Researcher: An exposed phenylalanine on a loop marks this site on alkyl hydroperoxide reductase E, from Actinomycetota.

The target sequence is: MAIETGAEAPEFDLEVDRDERVRLSDFRGRRNVLLVFHPFAFTPVCEDEARDLQENLPAFEHADTEVVLVSCDSAPARQAWKRELGLTYTLASDFWPHGEAARAYGVFDEEAGAAVRGTFLIDKSGAVVWTLVHDADTRREELTSGPLAAHVE

The starting design, a 73-residue minibinder with two helices, is: SPYDPLERLDLARHAEVLRRHIADLAEKIVIRMARRARGEAPDEEENDRRIRRLIEFLIEAIYAYRNVLKRLQ

Folding the sequences together gives this model.
């Protein structure tokens, strides 16, 4: 079951690039974190979502909010995809241990071997204050125009 | 290719991981479809929703795989 609002956000410690990692605790007391899980890089749906986040990045930066986009793709694949799309926010790898962060947040699909689409807004104290976990019929439009946008404004 | 030789080797390994995911997803879909066809799924609605979800994962994995292969060429 996915982590719910009011819970303490599980720690993550994810590879970004060679010798670079991102940790939830890096932001404690300083920034909110928008943690976004998705199944795979290099796919049309996930590209649309990544570009939507980039278009709205100024609003998140204005609200002291770090955007971290996560999948179980390897860190080299994440960096290649980031470069191809021209993204300027953090892409992190949950490849090894495979899906460890996704499992901690309750968004790893064991049968699929990948994360479902899930978004967690974590405040500066480390509490989860908003969540959206997608199923087959839910779209990520809410990242750009729904309750999430209202939360960070 | 705009990627350096080490990055290309890592992407080639990533493509192989995706290929294994595709095979695993296809197998799970086939098993669930066979159970449904034989009336052996305990909850047909839940099984049908799960099949649809797995097909979505499969389609995305196939796109990811082909796109990584295209970058390697």
């Amino acid at each position: 079951m996915a982590i719910e609002t009011g819970a303490e956000a599980p720690e993550f410690d994810l590879e970004v690039d060679r010798d670079e990692r991102v940790r939830l605790s890096d932001f404690r007391g300083r920034r909110n974190v928008l943690l976004v899980f998705h199944p795979f890089a290099f796919t049309p749906v996930c590209e649309d979502e990544a570009r939507d986040l980039q278009e709205n990045l100024p609003a998140f930066e204005h609200a002291d909010t770090e955007v971290v986009l996560v999948s179980c793709d390897s860190a080299p694949a994440r960096q290649a995809w980031k470069r191809e799309l021209g993204l300027t926010y953090t892409l992190a790898s949950d490849f090894w241990p495979h899906g460890e962060a996704a499992r901690a947040y309750g968004v790893f699909d064991e049968e699929a071997g990948a994360a479902v689409r899930g978004t967690f807004l974590i405040d500066k104290s480390g509490a989860v204050v908003w969540t959206l976990v997608h199923d087959a019929d839910t779209r990520r439009e809410e990242l750009t125009s729904g309750p999430l946008a209202a939360h960070v404004e | 290719s705009p990627y350096d030789p080490l990055e290309r080797l890592d992407l080639a390994r990533h493509a192989e991981v995706l290929r294994r995911h595709i095979a695993d997803l296809a197998e799970k879909i086939v098993i669930r479809m066979a159970r449904r066809a034989r009336g052996e799924a305990p909850d047909e609605e839940e099984n049908d929703r799960r099949i649809r979800r797995l097909i979505e994962f499969l389609i995305e994995a196939i796109y990811a795989y082909r796109n990584v292969l295209k970058r390697l060429q």

Modeller: All the structures and outcomes we discuss are computed predictions, untested by experiment.

Researcher: The first round is L54Q. The binder's L54, on helix 2, rests against the target's E111 and A112. What happens?

Modeller: The calculation strongly disfavors it, and no reliable binding pose emerges. Leucine probably covers A112 and the carbon stem of E111 in a way that a polar amide cannot.

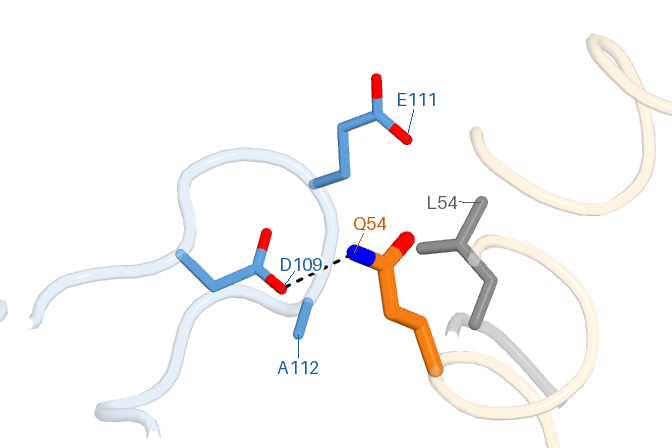
L54Q near target D109, E111 and A112, with the old side chain gray, the new one orange and target residues blue. Here and below, any dashes link polar atoms that lie close in one sampled model; some don't hold up in repeat predictions, and the text doesn't count them.

Researcher: What about F57M? This helix 2 phenylalanine touches target P39, D109, A112, A114 and V116.

Modeller: That is a large predicted gain, and it becomes the running best. Methionine lies against target P39, F40 and A112, while the binder's H21 moves its hydrogen bond from the backbone of target G113 to that of A112. A flexible chain may settle more easily here, though the contacts do not establish the cause.

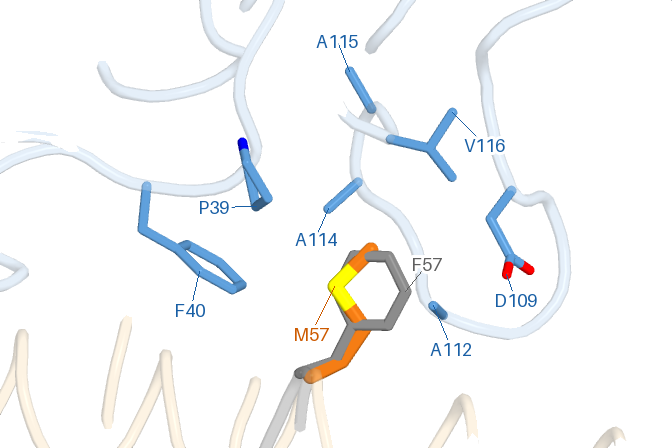
F57M among target P39, F40, A112 and A114.

Researcher: With M57 carried forward, L18R comes with A64D. L18 on helix 1 touches target F40, and A64 on helix 2 just grazes target F40 through T43.

Modeller: The pair is far inferior by the score, with no dependable pose. Both put charge beside a largely nonpolar loop, so either could be responsible.

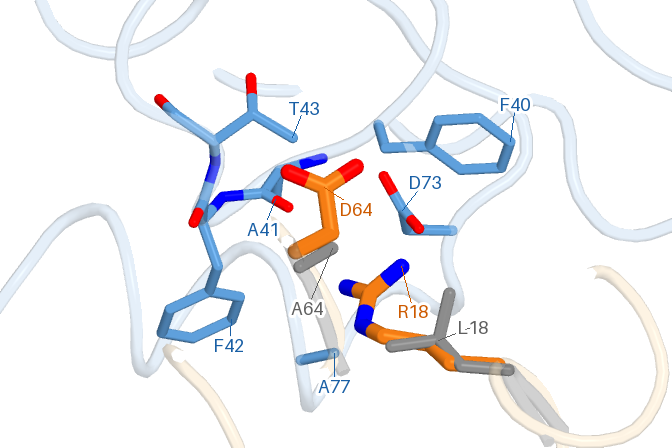
L18R and A64D, overlaid on the earlier pose, near target F40, F42 and D73.

Researcher: And A64D alone, facing that same loop?

Modeller: A large predicted loss, again without a convincing pose. Aspartate is enough to do the damage, probably because a carboxylate here sheds water without finding a partner.

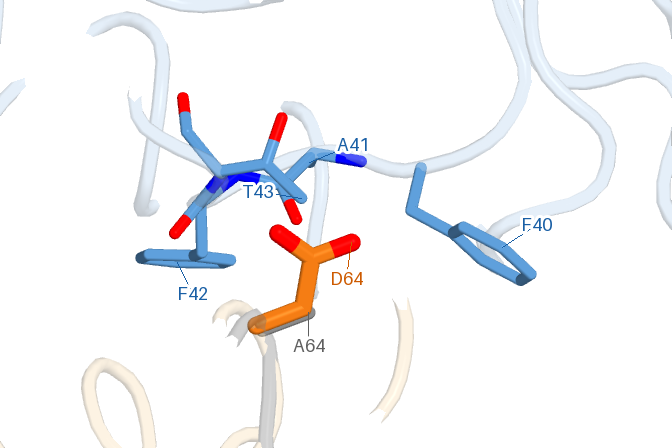
A64D, overlaid on the earlier pose, beside target F40 through T43.

Researcher: Next are H14Q and V17N, on helix 1. H14 hydrogen bonds to target D73 and touches F42 and A77, while V17 has no steady contact.

Modeller: They are heavily disfavored by the calculation, which cannot place the binder reliably. H14 is the likelier cause, given its contacts, but asparagine also tends to weaken helices, and this round cannot separate them.

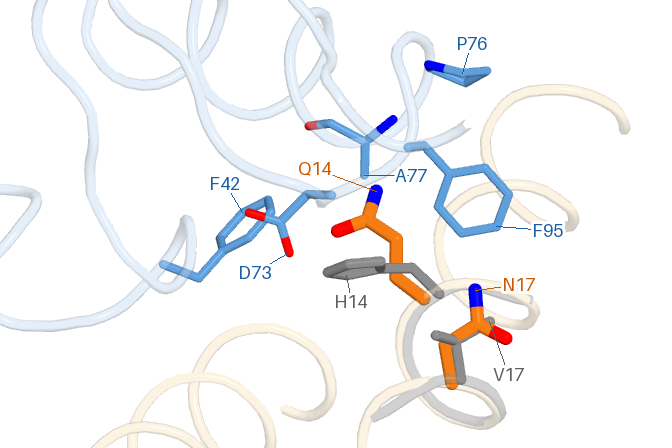
H14Q and V17N, overlaid on the earlier pose, near target D73, A77 and F95.

Researcher: How do P2L and L25V fare? P2, in the binder's opening loop, brushes target R83, and L25 on helix 1 meets target A112.

Modeller: Together they bring a large predicted loss, and the pose is uncertain. Valine is shorter and less suited to a helix, so it may fail to cover A112, although P2L could contribute.

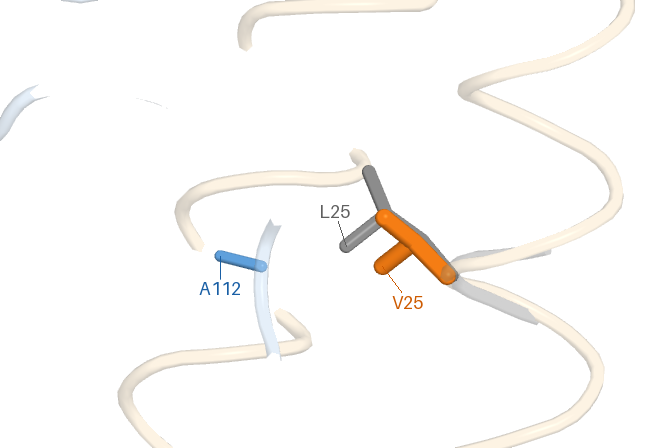
L25V, overlaid on the earlier pose, beside target A112.

Researcher: Then H14V with A64R, replacing the partner of target D73 and the alanine beside the target's F40 loop?

Modeller: By the score this is far inferior, and no trustworthy complex forms. Valine's side chain cannot hydrogen bond, and arginine may crowd the loop. Their shares are unknown.

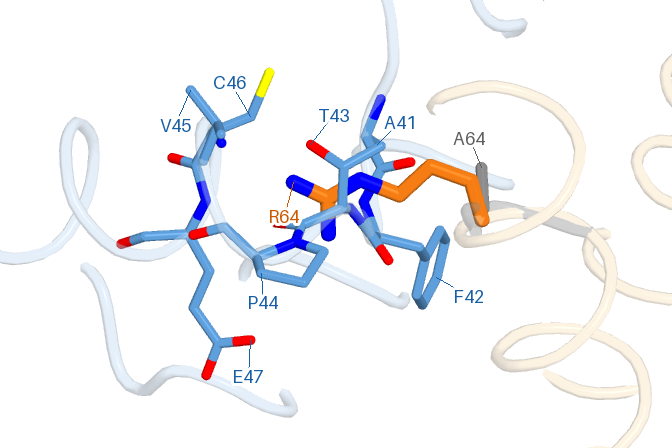
A64R, overlaid on the earlier pose, near target A41 through E47.

Researcher: What does M57Y do, where methionine touches target P39, F40 and A112?

Modeller: It comes out about level, so M57 stays. Tyrosine meets target P39, D109, A112 and A114, much as phenylalanine does. Neither removing a ring nor reaching F40, then, is enough to explain the earlier gain.

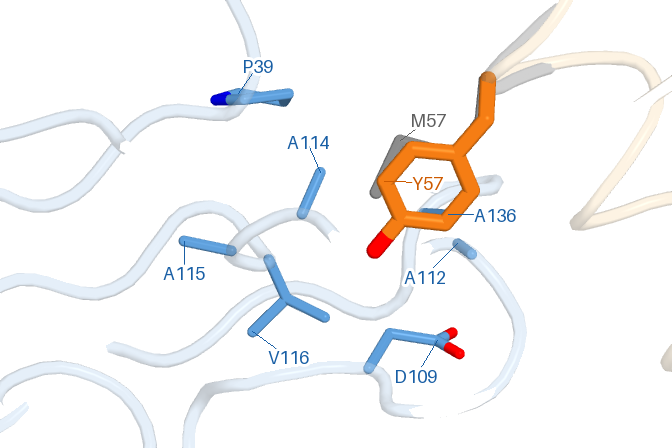
M57Y among target P39, D109, A112 and A114.

Researcher: And K70R, at a helix 2 position with no lasting target contact?

Modeller: The prediction is essentially unchanged, and K70 is kept. Arginine finds no steady partner either, which fits a swap that preserves charge away from the interface.

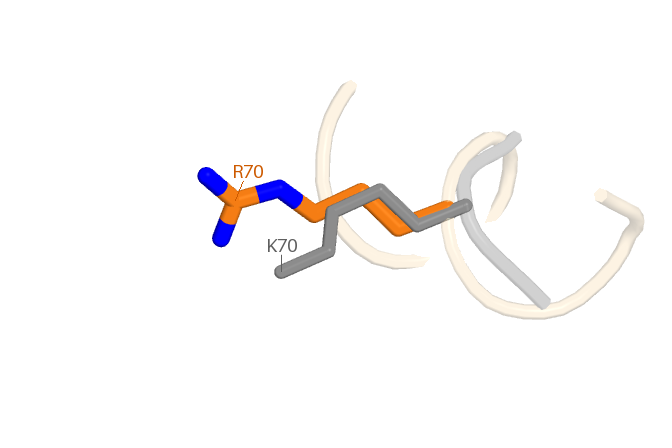
K70R, with no target residue near enough to draw.

Researcher: A61T is on helix 2, where alanine sits against target F40. How does it compare?

Modeller: It is strongly disfavored by the calculation, leaving no well-defined pose. The helix probably approaches the ring too closely to admit a branched, partly polar side chain.

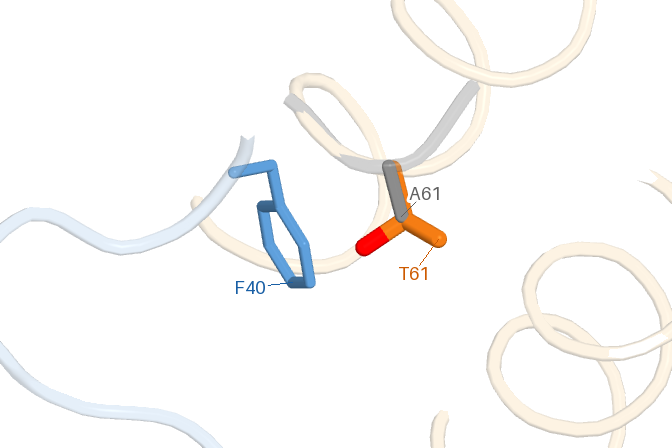
A61T beside target F40.

Researcher: Now E7D with M57T. E7 on helix 1 forms a salt bridge with target R83, and M57 contacts target P39, F40 and A112.

Modeller: It roughly ties with the running best, and neither substitution is kept. Aspartate preserves the bridge, threonine touches F40 and A112, and the binder's A64 settles against target F42. Shorter side chains appear tolerable here, at least together.

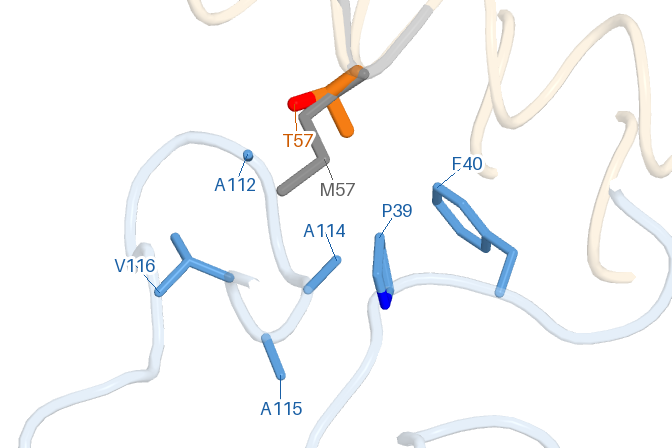
M57T near target P39, F40 and A112.

Researcher: What of R50H and R71Q, on helix 2? R50 makes salt bridges with target D109 and E111, and R71 with target E84.

Modeller: That pair is inferior by the score. Histidine hydrogen bonds to E111, while glutamine only skims target F42, A80 and E84. The pose shifts: binder E7 loses its bridge to target R83 and nears target D17, and binder D10 nears target E15, both like-charge pairings. The arginines plausibly hold the binder's orientation, though neither is isolated.

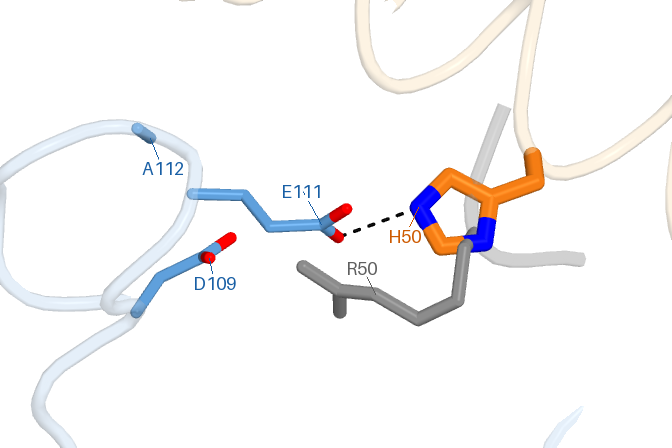
R50H near target D109, E111 and A112.

Researcher: And L18F, at the helix 1 leucine resting on target F40?

Modeller: A predicted loss. Phenylalanine still touches F40, and binder E56 loses contact with target A136, but that also happens in neutral rounds. The contacts leave the result unexplained; perhaps a rigid ring fits less comfortably.

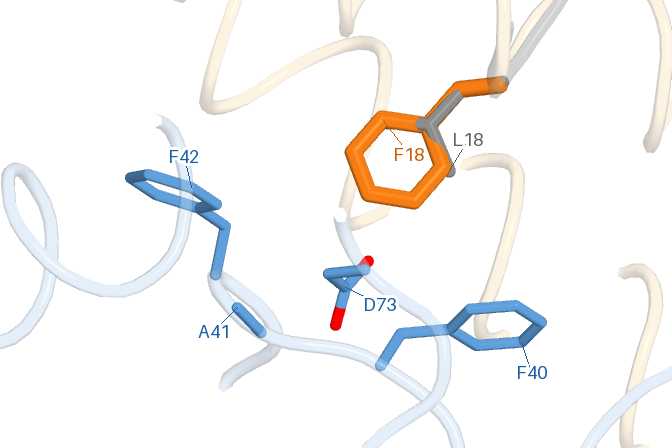
L18F near target F40, A41, F42 and D73.

Researcher: Next come L11K and E60S. L11 on helix 1 touches target F42 and A80. E60 on helix 2 lies against target F40 and pairs with R117.

Modeller: The calculation disfavors them sharply and yields no reliable pose. One puts charge on a nonpolar patch and the other removes a salt bridge, so either or both could matter.

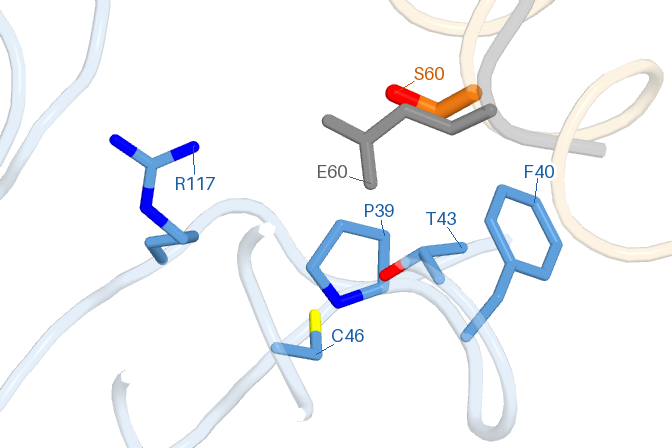
E60S near target F40, T43 and R117.

Researcher: How about P2S, where the loop proline only grazes target R83?

Modeller: There is no appreciable predicted change, and P2 stays. Serine hardly reaches R83 either, suggesting that this side chain contributes little.

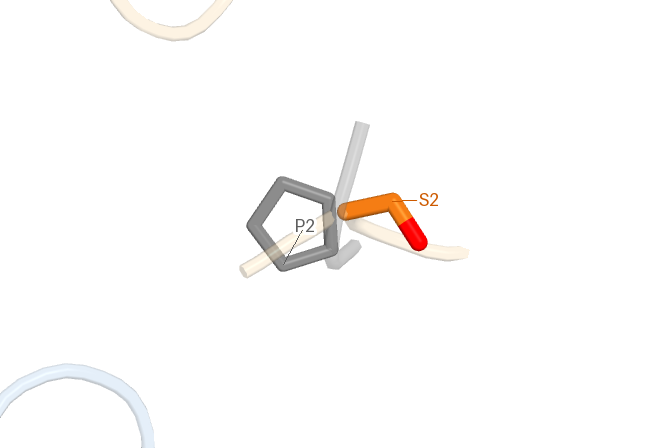
P2S, with no target residue near enough to draw.

Researcher: In that same loop are Y3F and D4T. Y3 touches target A80 and hydrogen bonds to E84, while D4 brushes target R83.

Modeller: This pair is favored by the calculation and joins M57 in the running best. Phenylalanine lies against A80 and E84 without the hydrogen bond, and threonine still only brushes R83. The hydroxyl seems dispensable, but the gain cannot be assigned to either substitution.

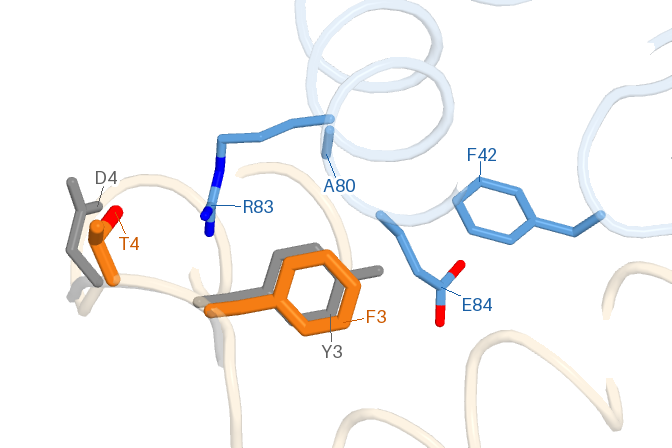
Y3F and D4T near target A80, R83 and E84.

Researcher: On that background, what does H14Q do alone? The histidine hydrogen bonds to target D73 and rests against D73 and A77.

Modeller: It gives a large predicted loss. Glutamine keeps those same contacts, so they do not explain it. The shape or rigidity of the histidine ring may be what counts.

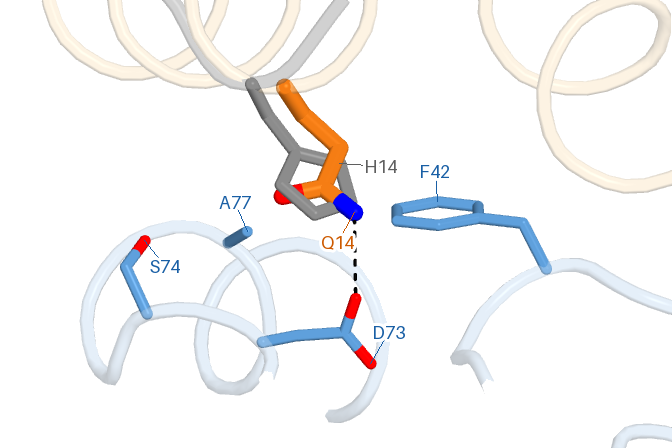
H14Q near target F42, D73, S74 and A77.

Researcher: And M57Y with A64D? M57 now touches target P39, F40, A112 and A114, and A64 still skims the target's F40 loop.

Modeller: The combination is far inferior by the score. Tyrosine touches P39 and A112, while aspartate meets F40 and sits near the like charge of target D73. Binder E7 also loses its bridge to target R83. The earlier single substitutions point to aspartate as the likely cause.

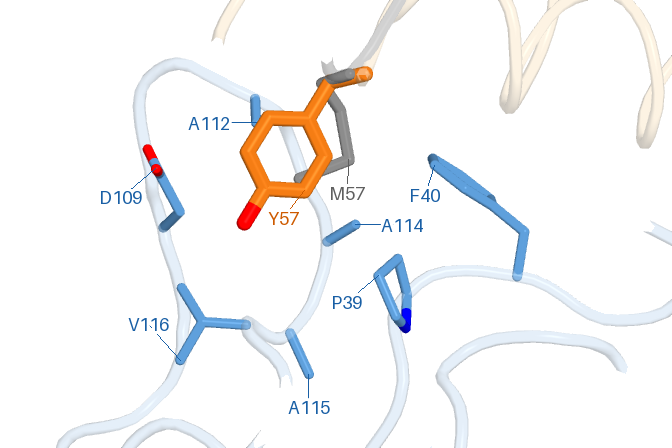
M57Y among target P39, F40, A112 and A114.

Researcher: What about A64D with N67A? Besides A64's light contact with that loop, N67 on helix 2 touches target F42 and hydrogen bonds to its backbone.

Modeller: The predicted loss is large, with no credible pose. Alanine cannot make that side-chain hydrogen bond, but A64D is so costly alone that the effect of N67A cannot be read.

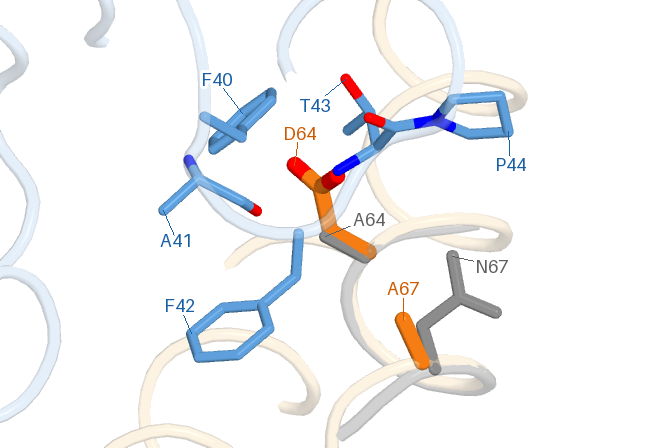
A64D and N67A, overlaid on the earlier pose, beside target F40 through P44.

Researcher: Which design is best overall?

Modeller: The one carrying Y3F, D4T and F57M. It is far superior to the start by the score, and its interface is predicted with confidence.

Its sequence is: SPFTPLERLDLARHAEVLRRHIADLAEKIVIRMARRARGEAPDEEENDRRIRRLIEMLIEAIYAYRNVLKRLQ

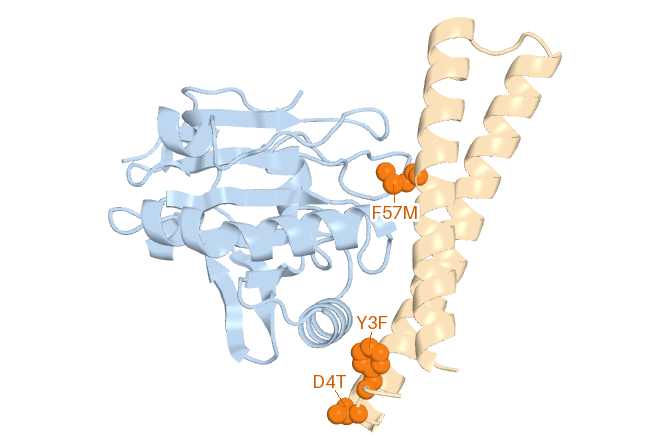
The whole final complex, with the target pale blue, the binder pale orange and side chains that differ from the start as orange spheres.

Researcher: So what does this target want from a binder?

Modeller: The predictions favor a close, nonpolar fit around the target's F40 and F42, supplied by binder L11, L18, A61 and V68, with a small alanine at 64. Over target A112 they favor leucine at binder position 54, and probably at 25. Position 57 is more permissive: methionine is preferred to phenylalanine, but tyrosine does about as well as methionine, as does threonine alongside E7D.

Around that core, they favor histidine at binder position 14, facing target D73, and F3 with T4 in the opening loop. The modelled rim has complementary charges: binder E7 and E60 meet target R83 and R117, while binder R32, R50 and R71 meet the target's acidic D109, E111 and E84. None of those bridges is assessed alone.

The predictions argue against charge at binder position 64, threonine at 61, a polar amide at 54 and phenylalanine at 18, and against replacing H14, even with a residue that keeps its hydrogen bond.